Mutating an antibody Fv against a response regulator

The target is a response regulator from Alphaproteobacteria, possibly a single domain of it: MLRVICGHVQEDFRVPDDILISVIDDDESLCLAMVGLIRSFGYRASGHGSAEAFLRSGEMARARCIVTDIHMAGLNGLELKQLLDEQECHVPVIMMTARTEEALLMRARESGALCLLQKPFPADALIGWIDKALAT

The starting Fv, with its heavy and light chains each numbered sequentially: VH: QVQLQQPGAELVKPGASVKLSCKASGYTFTKRNIHWVKQRPGRGLEWIGRIDPKDGDTAYNEKFKSKATLTVDKPSSTAYMALSSLTSADSAVYYCARLGRPGEFVLAYWGQGTTLTVSS VL: QAVVTQESALTTSPGETVTLTCRSSTGAVTDDLLVNWVQEKPDHLFTGLIGGFGKRLPGVPARFSGSLIGDKAALTITGGQTEDEAIYFCALFYNGQRVFGGGTKLTVL

Structure prediction before any mutation:
């Protein structure tokens, strides 16, 4: 990426190179696919198979947006959001679910998550919400 | 050095209200939440709630939602907990506390506590 | 609701190793991620001791360590000293909220 180099440099393309998006989903293939997608739009991204793995990674202090599945073994996405609040983490959270129960939608809304995406969702919906999260 | 300063004691009558204070120093007050904890002899510690000084956002232990109200005064870097309709069950030591670094999950810094006595 | 249970009192001697435990009524403590410990010394002097992942806070002596033992969280003091006489509280999280144990009074004779 030669064009990044010159001083503050003559760079025509400035990709925000410290923006980290953390992805949490216990479906490994989906998690990797989402990480790849997010990276293709110029963001840094990392995947975690559980909420516990994410918390252990230290990314809570560095991520600019968190994308998490709700239904996971151990800590679920709603419990994760409550713990993030407890730890003074105000990073926007995008939740994902394959379910559409009204009680679940209400709990996600009350959690303070930025949005809830119903699986399957188009790639541009995810990227659009990430862009909105970063604008805040 | 983070410090949380609380008055040592308050004596109040049943049915009254009281407002306990916690003055913070040694860090940027609006960047960290203030937590409140109750200690009765032989009963351990109970988390009451926390407040974000930046915007006044609160979270409470359900047991205390009708008893405690958390507020802040940004200019004086002071957090307050108002306790209403006091009974002898409210006699306790009340602490304000602050988390350590994000991700540590521990209340690292504590005030010395205010001993509240509710007595006729 | 979740109840966090600790030994009410333990006695040790200077130089000995002592282990305090922390049990959840909701099941085994399987991850040290959310376990934390605070120390109360006389006249209501509380300080944080061990944070998540068994991490000692700055200034906490190396003789203090947090771990999991069996289905419980544990605080071990290796080579205890007279100034370690205190009450030790663990805390766990239930539905994102902090729940303290009853505290263990450690006497160092």
């Amino acid at each position: 990426m030669l064009r990044v180099i010159c001083g503050h440099v003559q760079e025509d393309f400035r990709v925000p190179d410290d923006i980290l998006i953390s992805v949490i989903d216990d479906d490994e293939s989906l998690c990797l696919a989402m990480v790849g997608l997010i990276r293709s739009f110029g963001y840094r991204a990392s995947g975690h198979g559980s909420a516990e793995a994410f918390l252990r990674s230290g990314e809570m202090a560095r991520a600019r947006c968190i994308v998490t599945d709700i239904h996971m073994a151990g800590l679920n996405g709603l419990e994760l959001k409550q713990l993030l609040d407890e730890q003074e983490c105000h990073v926007p959270v995008i939740m994902m679910t394959a379910r559409t129960e009204e009680a679940l939608l209400m709990r996600a809304r009350e959690s303070g998550a930025l949005c809830l995406l119903q699986k399957p969702f188009p790639a541009d919906a995810l990227i659009g919400w990430i862009d909105k999260a970063l604008a805040t | 050095q983070v410090q949380l300063q609380q008055p040592g004691a308050e004596l109040v009558k049943p049915g009254a209200s009281v407002k306990l204070s916690c003055k913070a120093s040694g860090y940027t007050f609006t960047k960290r939440n203030i937590h409140w904890v109750k200690q009765r002899p032989g009963r351990g510690l109970e988390w009451i709630g926390r407040i974000d000084p930046k915007d006044g956002d609160t979270a409470y232990n359900e047991k205390f939602k009708s008893k405690a109200t958390l507020t802040v005064d940004k200019p004086s870097s002071t957090a307050y907990m108002a306790l209403s309709s006091l009974t002898s069950a409210d006699s306790a030591v009340y602490y304000c506390a602050r988390l350590g670094r994000p991700g540590e999950f521990v209340l690292a810094y504590w005030g010395q506590g205010t001993t509240l006595t509710v007595s006729s | 609701q979740a109840v966090v249970t600790q030994e009410s009192a333990l006695t040790t001697s200077p130089g000995e190793t002592v282990t305090l435990t922390c049990r959840s009524s909701t099941g085994a403590v399987t991850d040290d991620l959310l376990v934390n410990w605070v120390q109360e010394k006389p006249d209501h002097l509380f300080t944080g001791l061990i944070g998540g992942f068994g991490k000692r806070l700055p200034g906490v002596p190396a003789r203090f360590s947090g771990s999991l033992i069996g289905d419980k969280a544990a605080l071990t003091i290796t080579g205890g000293q007279t100034e370690d006489e205190a009450i030790y509280f663990c805390a766990l999280f239930y539905n994102g909220q902090r729940v303290f144990g009853g505290g263990t009074k450690l006497t160092v004779l």

All structures and binding effects described here are predicted by computation, and none has been measured at the bench.

Round 1 combines heavy G103F with light F53T and N95Y. The set is predicted to weaken binding greatly. In the starting design, light Phe53 rests against target Arg56, heavy Gly103 grazes target Met60 and Gln87, and light Asn95 skims target Glu79 and Gln82. The variant cannot be placed reliably on the target, so there are no new contacts to read. The added rings may crowd the interface, or threonine may cover Arg56 poorly, but these possibilities cannot be separated. The starting Fv remains the working design.

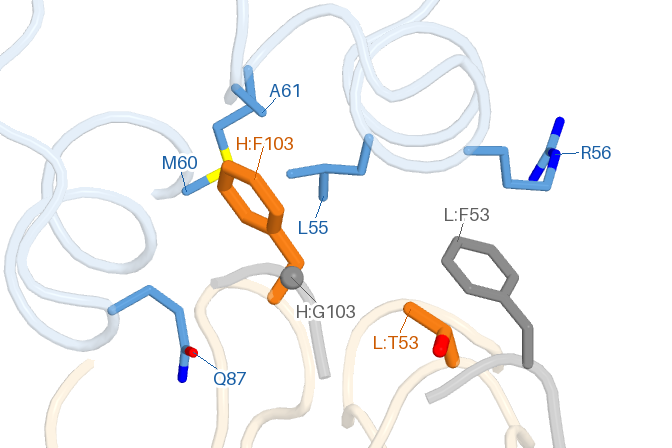
Heavy G103F and light F53T near target Leu55, Arg56, Met60 and Gln87, with old side chains in gray, new ones in orange and target residues in blue. The close-ups each come from a single predicted structure, whose polar contacts are dashed; the discussion ignores those that don't recur across predictions.

Round 2 makes light F53Y, and predicted affinity is essentially unchanged. Tyrosine keeps the ring against target Arg56 and also reaches Leu55. Meanwhile, light Asp32 loses its salt bridge to Arg56, and light Leu33 leaves target Glu52 and Leu55. The gains and losses may simply cancel, and the mutation is not kept.

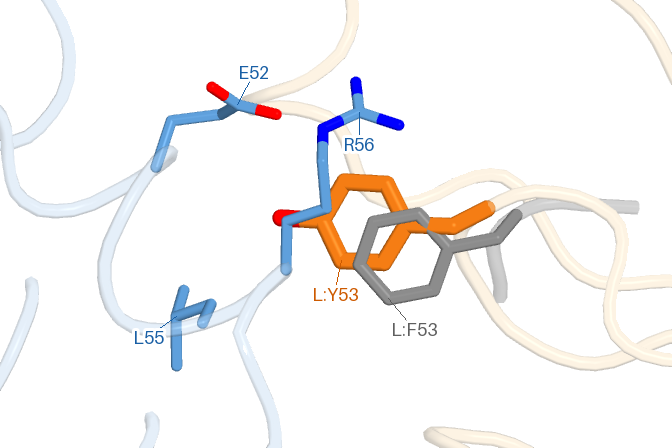
Light F53Y beside target Glu52, Leu55 and Arg56.

Round 3 brings together heavy R32H, heavy L99D and light L33I, which the calculation strongly disfavors. Beforehand, heavy Arg32 forms a salt bridge with target Glu88, heavy Leu99 lies against Gln87 and Glu88, and light Leu33 meets target Glu52 and Leu55. Afterward, no dependable binding geometry emerges. Removing a positive charge and adding a negative one beside Glu88 is a plausible cause, though no mutation is tested alone.

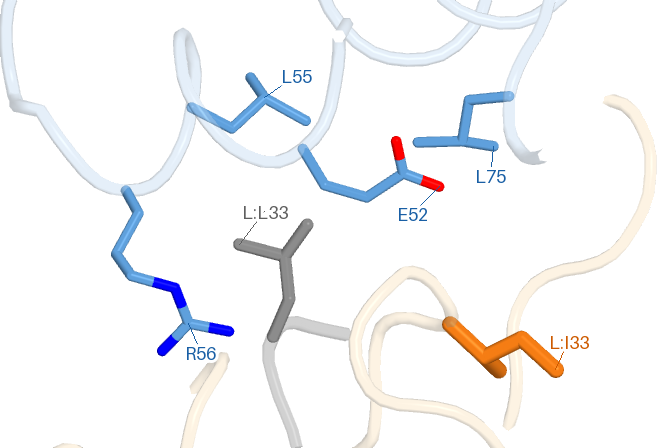
Light L33I, overlaid on the earlier pose, with target Glu52, Leu55, Arg56 and Leu75.

In round 4 the mutation is light L34N, and predicted affinity decreases. Leucine makes a hydrophobic contact with Leu83 on a target helix, whereas the polar asparagine finds no lasting partner. Heavy Phe105 and light Phe53 pick up some packing, but Phe105 loses its backbone hydrogen bond to target Gln87, and light Asp31 loses its salt bridge to target Arg56. This spot appears to suit a nonpolar side chain.

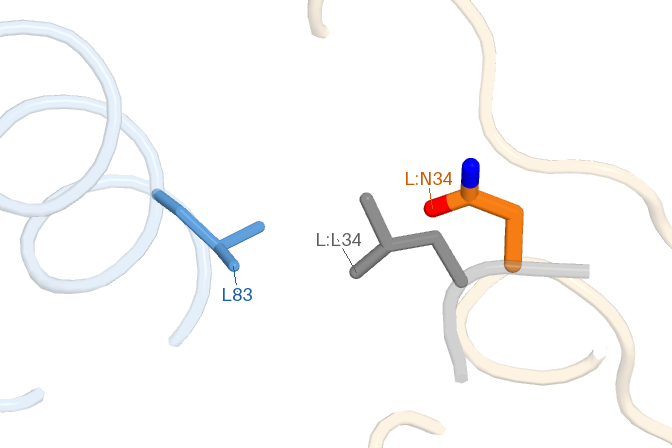
Light L34N and target Leu83.

Round 5 pairs heavy F105G with light L34F. Together they are predicted to be very harmful. Glycine retains the backbone hydrogen bond to target Gln87 but gives up the ring that leaned on that residue. The new light Phe34 extends from target Leu83 to Leu55 and Gln87, and the Fv shifts. Heavy His35 gains a hydrogen bond to target Glu88, while light Asp32 and Leu33 lose their original partners. A ring added on the light chain apparently does not replace the one taken from the heavy chain, although either mutation could be costly by itself.

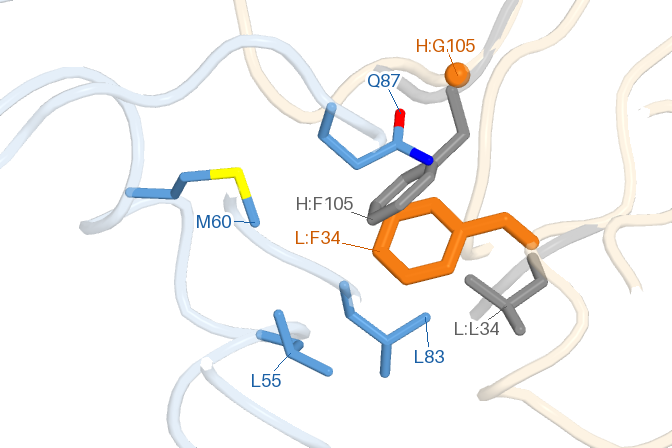
Light L34F and heavy F105G among target Leu55, Met60, Leu83 and Gln87, with the old binder overlaid on the new pose.

Round 6 changes two neighbors, light N95T and G96H, and is disfavored by the calculation. Both original residues only brush the target. Now the threonine sits against target Gln82 and the histidine hydrogen-bonds to it, but light Arg98 loses its salt bridge to target Glu86, and light Leu33 leaves target Glu52. The lost charge pair may be worth more than the new contacts.

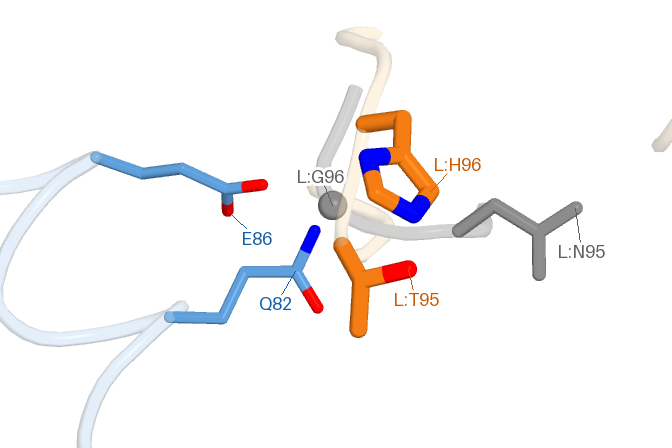
Light G96H and N95T near target Gln82 and Glu86, with the old binder superposed on the new pose.

Round 7 tries heavy F105L, which is predicted to weaken binding. Leucine still touches target Gln87, but the backbone hydrogen bond to it disappears. Hydrophobicity alone seems insufficient here, and the flat ring may help position the loop. The working design is still the starting Fv.

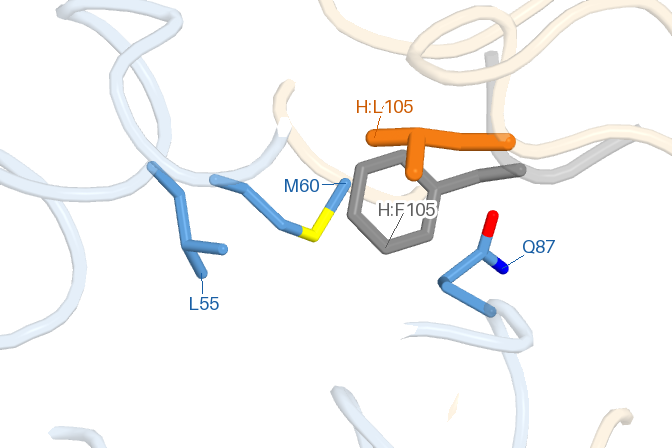
Heavy F105L with target Leu55, Met60 and Gln87.

Round 8 introduces heavy N33Y and R101E. Predicted affinity increases. Heavy Asn33 lay against target Glu88 and made a backbone hydrogen bond to it, while the tyrosine lies across target Asp85 and Glu86. Heavy Leu99 also moves over to Glu86, and heavy Phe105 loses its hydrogen bond to target Gln87. Light Asp31 and Phe53 gain packing against target Glu52 and Leu55, respectively. Heavy Arg101 had no stable partner and the glutamate only just reaches Gln87, so the contacts say little about the charge reversal. The credit belongs to the pair, and both mutations enter the working design.

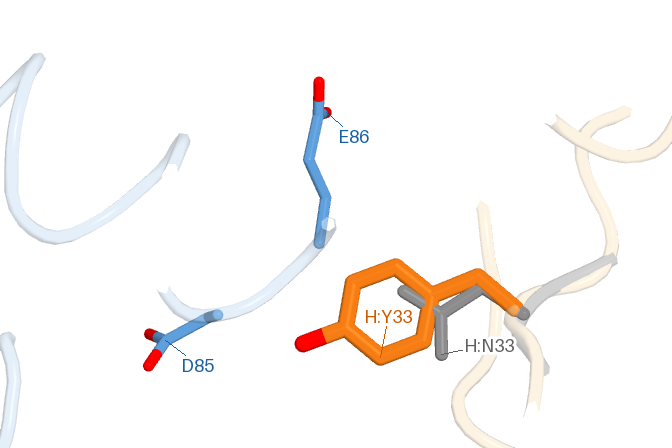
Heavy N33Y beside target Asp85 and Glu86, with the old binder overlaid on the new pose.

Round 9 makes light L33H, and the calculation favors it. Leucine touched target Glu52 and Leu55, yet histidine holds no consistent contact. Its neighbor, light Asp32, trades the salt bridge with target Arg56 for packing against Gly74 and Glu52, which brings two negative charges close together. These contacts do not explain the improvement. Light His33 is carried forward.

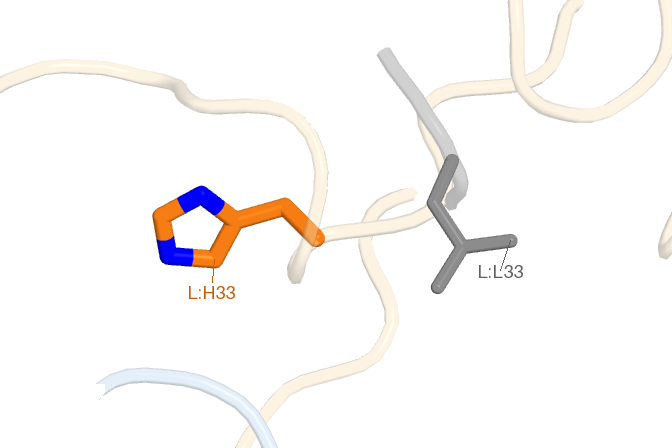
Light L33H, with the old binder superposed on the new pose and no target residue near enough to draw.

Round 10 tests heavy F105Y, a mutation predicted to be harmful. Tyrosine contacts target Leu55 and Gln87 just as phenylalanine does, while heavy Tyr33 loses touch with target Asp85. One possible reading is that the added hydroxyl is poorly accommodated in a partly nonpolar site. Phenylalanine stays.

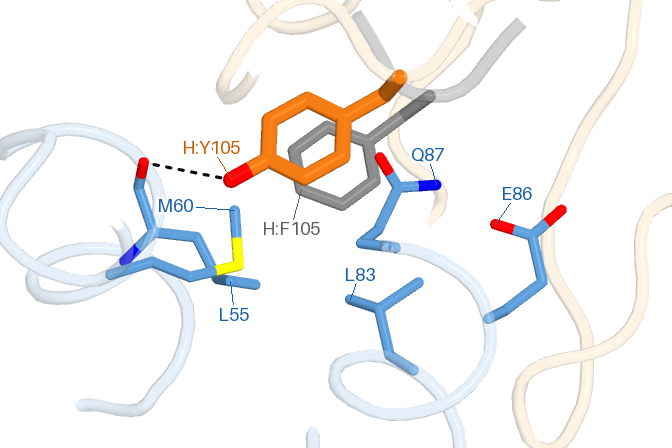
Heavy F105Y among target Leu55, Met60, Leu83, Glu86 and Gln87.

With light F53K in round 11, predicted affinity decreases sharply. In the working design this ring spans target Glu52, Leu55 and Arg56. Lysine offers only a hydrogen bond to the Leu55 backbone, and its charge is probably unwelcome near Arg56. The Fv settles differently, gaining heavy-chain contacts with target Glu88 but losing the salt bridge from light Asp31 to Arg56 and the contact between heavy Phe105 and Leu55. Since tyrosine was tolerated earlier, the aromatic face seems to be what matters.

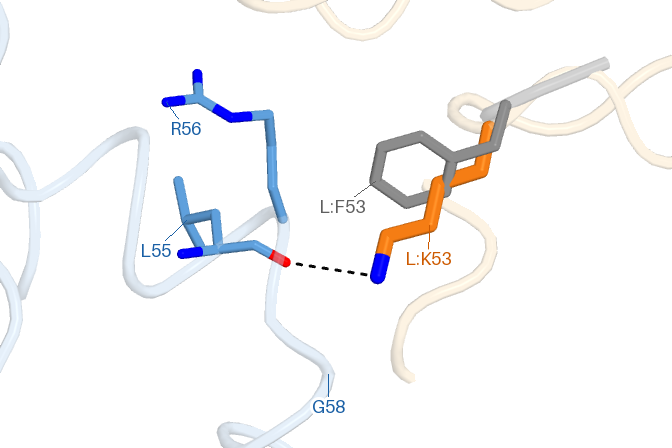
Light F53K near target Leu55, Arg56 and Gly58, with the old binder overlaid on the new pose.

Round 12 combines heavy P102R and light G96S, which are predicted to be harmless but bring no gain. Where proline only skirted target Met60 and Gln87, arginine lies along Met60 and hydrogen-bonds to the backbone of Gln87 and Glu88. Serine keeps the backbone hydrogen bond that glycine now makes to target Gln82 and adds bonds to Glu79 and Gln82. Heavy Tyr33, however, loses target Asp85. The cost of desolvating polar groups and giving up a rigid proline may offset the new bonds. Neither mutation is kept.

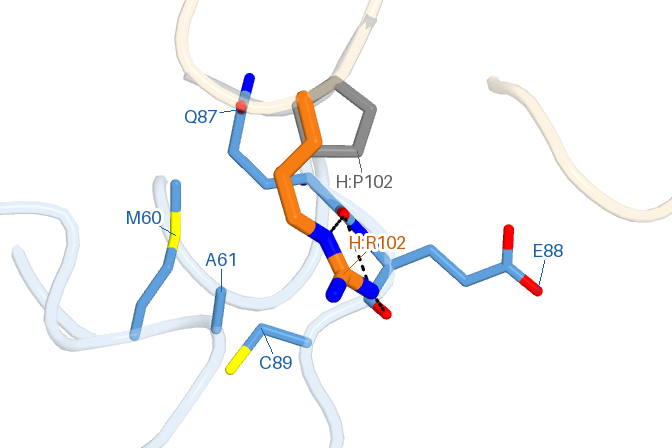
Heavy P102R with target Met60, Ala61, Gln87, Glu88 and Cys89.

Round 13 makes heavy G103N, heavy F105W and light F53Y. The combination is predicted to weaken binding. Asparagine preserves the backbone hydrogen bond to target Gln87 and adds contact with Met60, while tryptophan reaches target Met60 and Leu83 as well as Leu55 and Gln87. Light Tyr53, though, holds only target Arg56, heavy Tyr33 moves from target Glu86 to Glu88, and light Phe93 loses target Leu75. Extra bulk in the heavy loop may displace its neighbors, but no single mutation can be blamed.

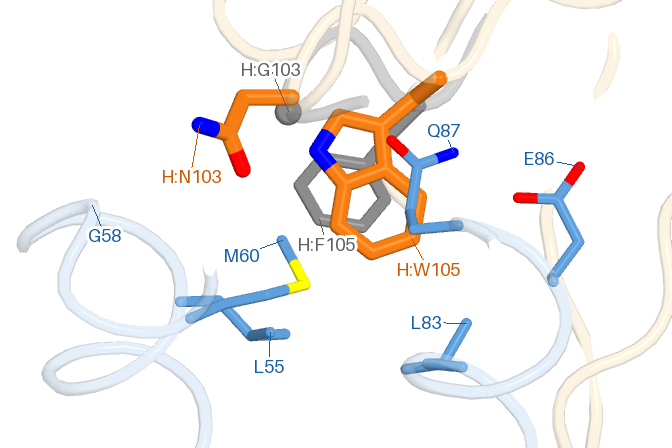
Heavy F105W and G103N near target Leu55, Met60, Leu83 and Gln87.

Round 14 joins heavy K31Q and Y33D with light D32G. This set is predicted to strengthen binding. Heavy Gln31, like the lysine before it, hardly reaches target Glu88. Heavy Asp33 gives up the tyrosine's contacts with target Asp85 and Glu86 to sit against Glu88 with a backbone hydrogen bond, despite their like charges. Light Gly32 sheds the aspartate's packing against target Glu52, Gly74 and Leu75, but also removes the negative charge beside Glu52. Heavy Arg50 now meets target Glu86 and heavy Leu99 returns to Gln87 and Glu88, while light Leu34 loses target Leu83. Reduced repulsion at Glu52 and a closer fit at Glu88 may both contribute, though neither is isolated. All three mutations are kept.

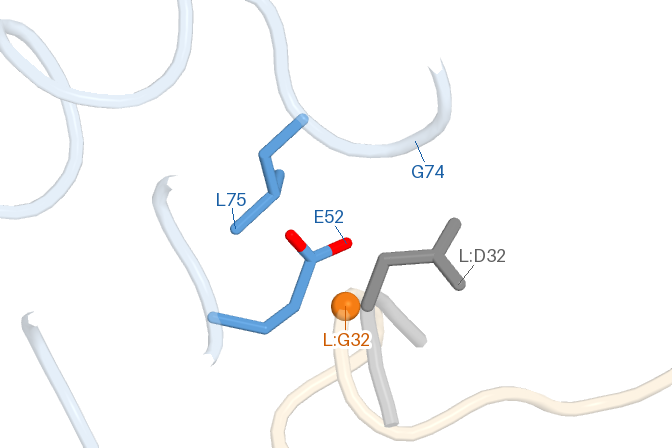
Light D32G beside target Glu52, Gly74 and Leu75.

The best design comes from round 14. It carries heavy K31Q, N33D and R101E with light D32G and L33H, has a confidently modelled interface, and is predicted to bind far more strongly than the starting Fv.

Its sequence: VH: QVQLQQPGAELVKPGASVKLSCKASGYTFTQRDIHWVKQRPGRGLEWIGRIDPKDGDTAYNEKFKSKATLTVDKPSSTAYMALSSLTSADSAVYYCARLGEPGEFVLAYWGQGTTLTVSS VL: QAVVTQESALTTSPGETVTLTCRSSTGAVTDGHLVNWVQEKPDHLFTGLIGGFGKRLPGVPARFSGSLIGDKAALTITGGQTEDEAIYFCALFYNGQRVFGGGTKLTVL

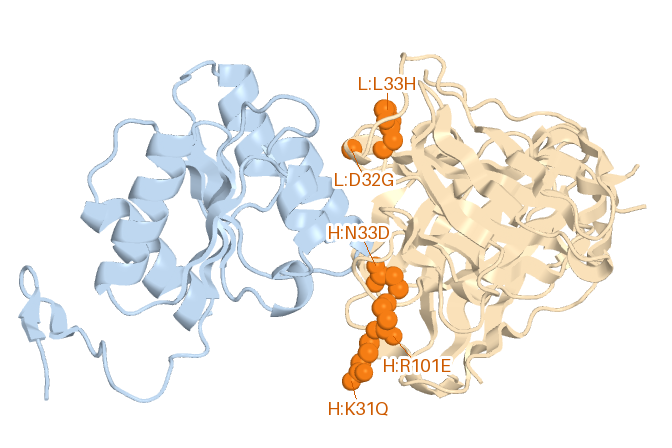
The whole final complex, with the target in pale blue, the binder in pale orange and side chains that differ from the start as orange spheres.

Against this target, the predictions favor a nonpolar center flanked by complementary charges. In the center, heavy Phe105 covers target Leu55, Leu83 and Gln87, light Phe53 covers Leu55 and Arg56, and light Phe93 covers Leu83 and Glu86. Phenylalanine is preferred over leucine or tyrosine at heavy 105, light 53 appears to need an aromatic ring, and leucine fares best of the residues tried at light 34. Around them, heavy Arg32 pairs with target Glu88, light Arg98 with target Glu86, and light Asp31 with target Arg56. Heavy Leu99 and backbone hydrogen bonds involving heavy Asp33, Gly103 and Phe105 complete the hold on target Gln87 and Glu88.

The calculations argue against lysine at light 53, a polar residue at light 34, and combinations that strip out the central rings or disturb the salt bridges to target Glu86 and Glu88. They also give no reason to pursue extra contacts for their own sake, since variants that add them at the rim often leave predicted affinity unchanged or lower.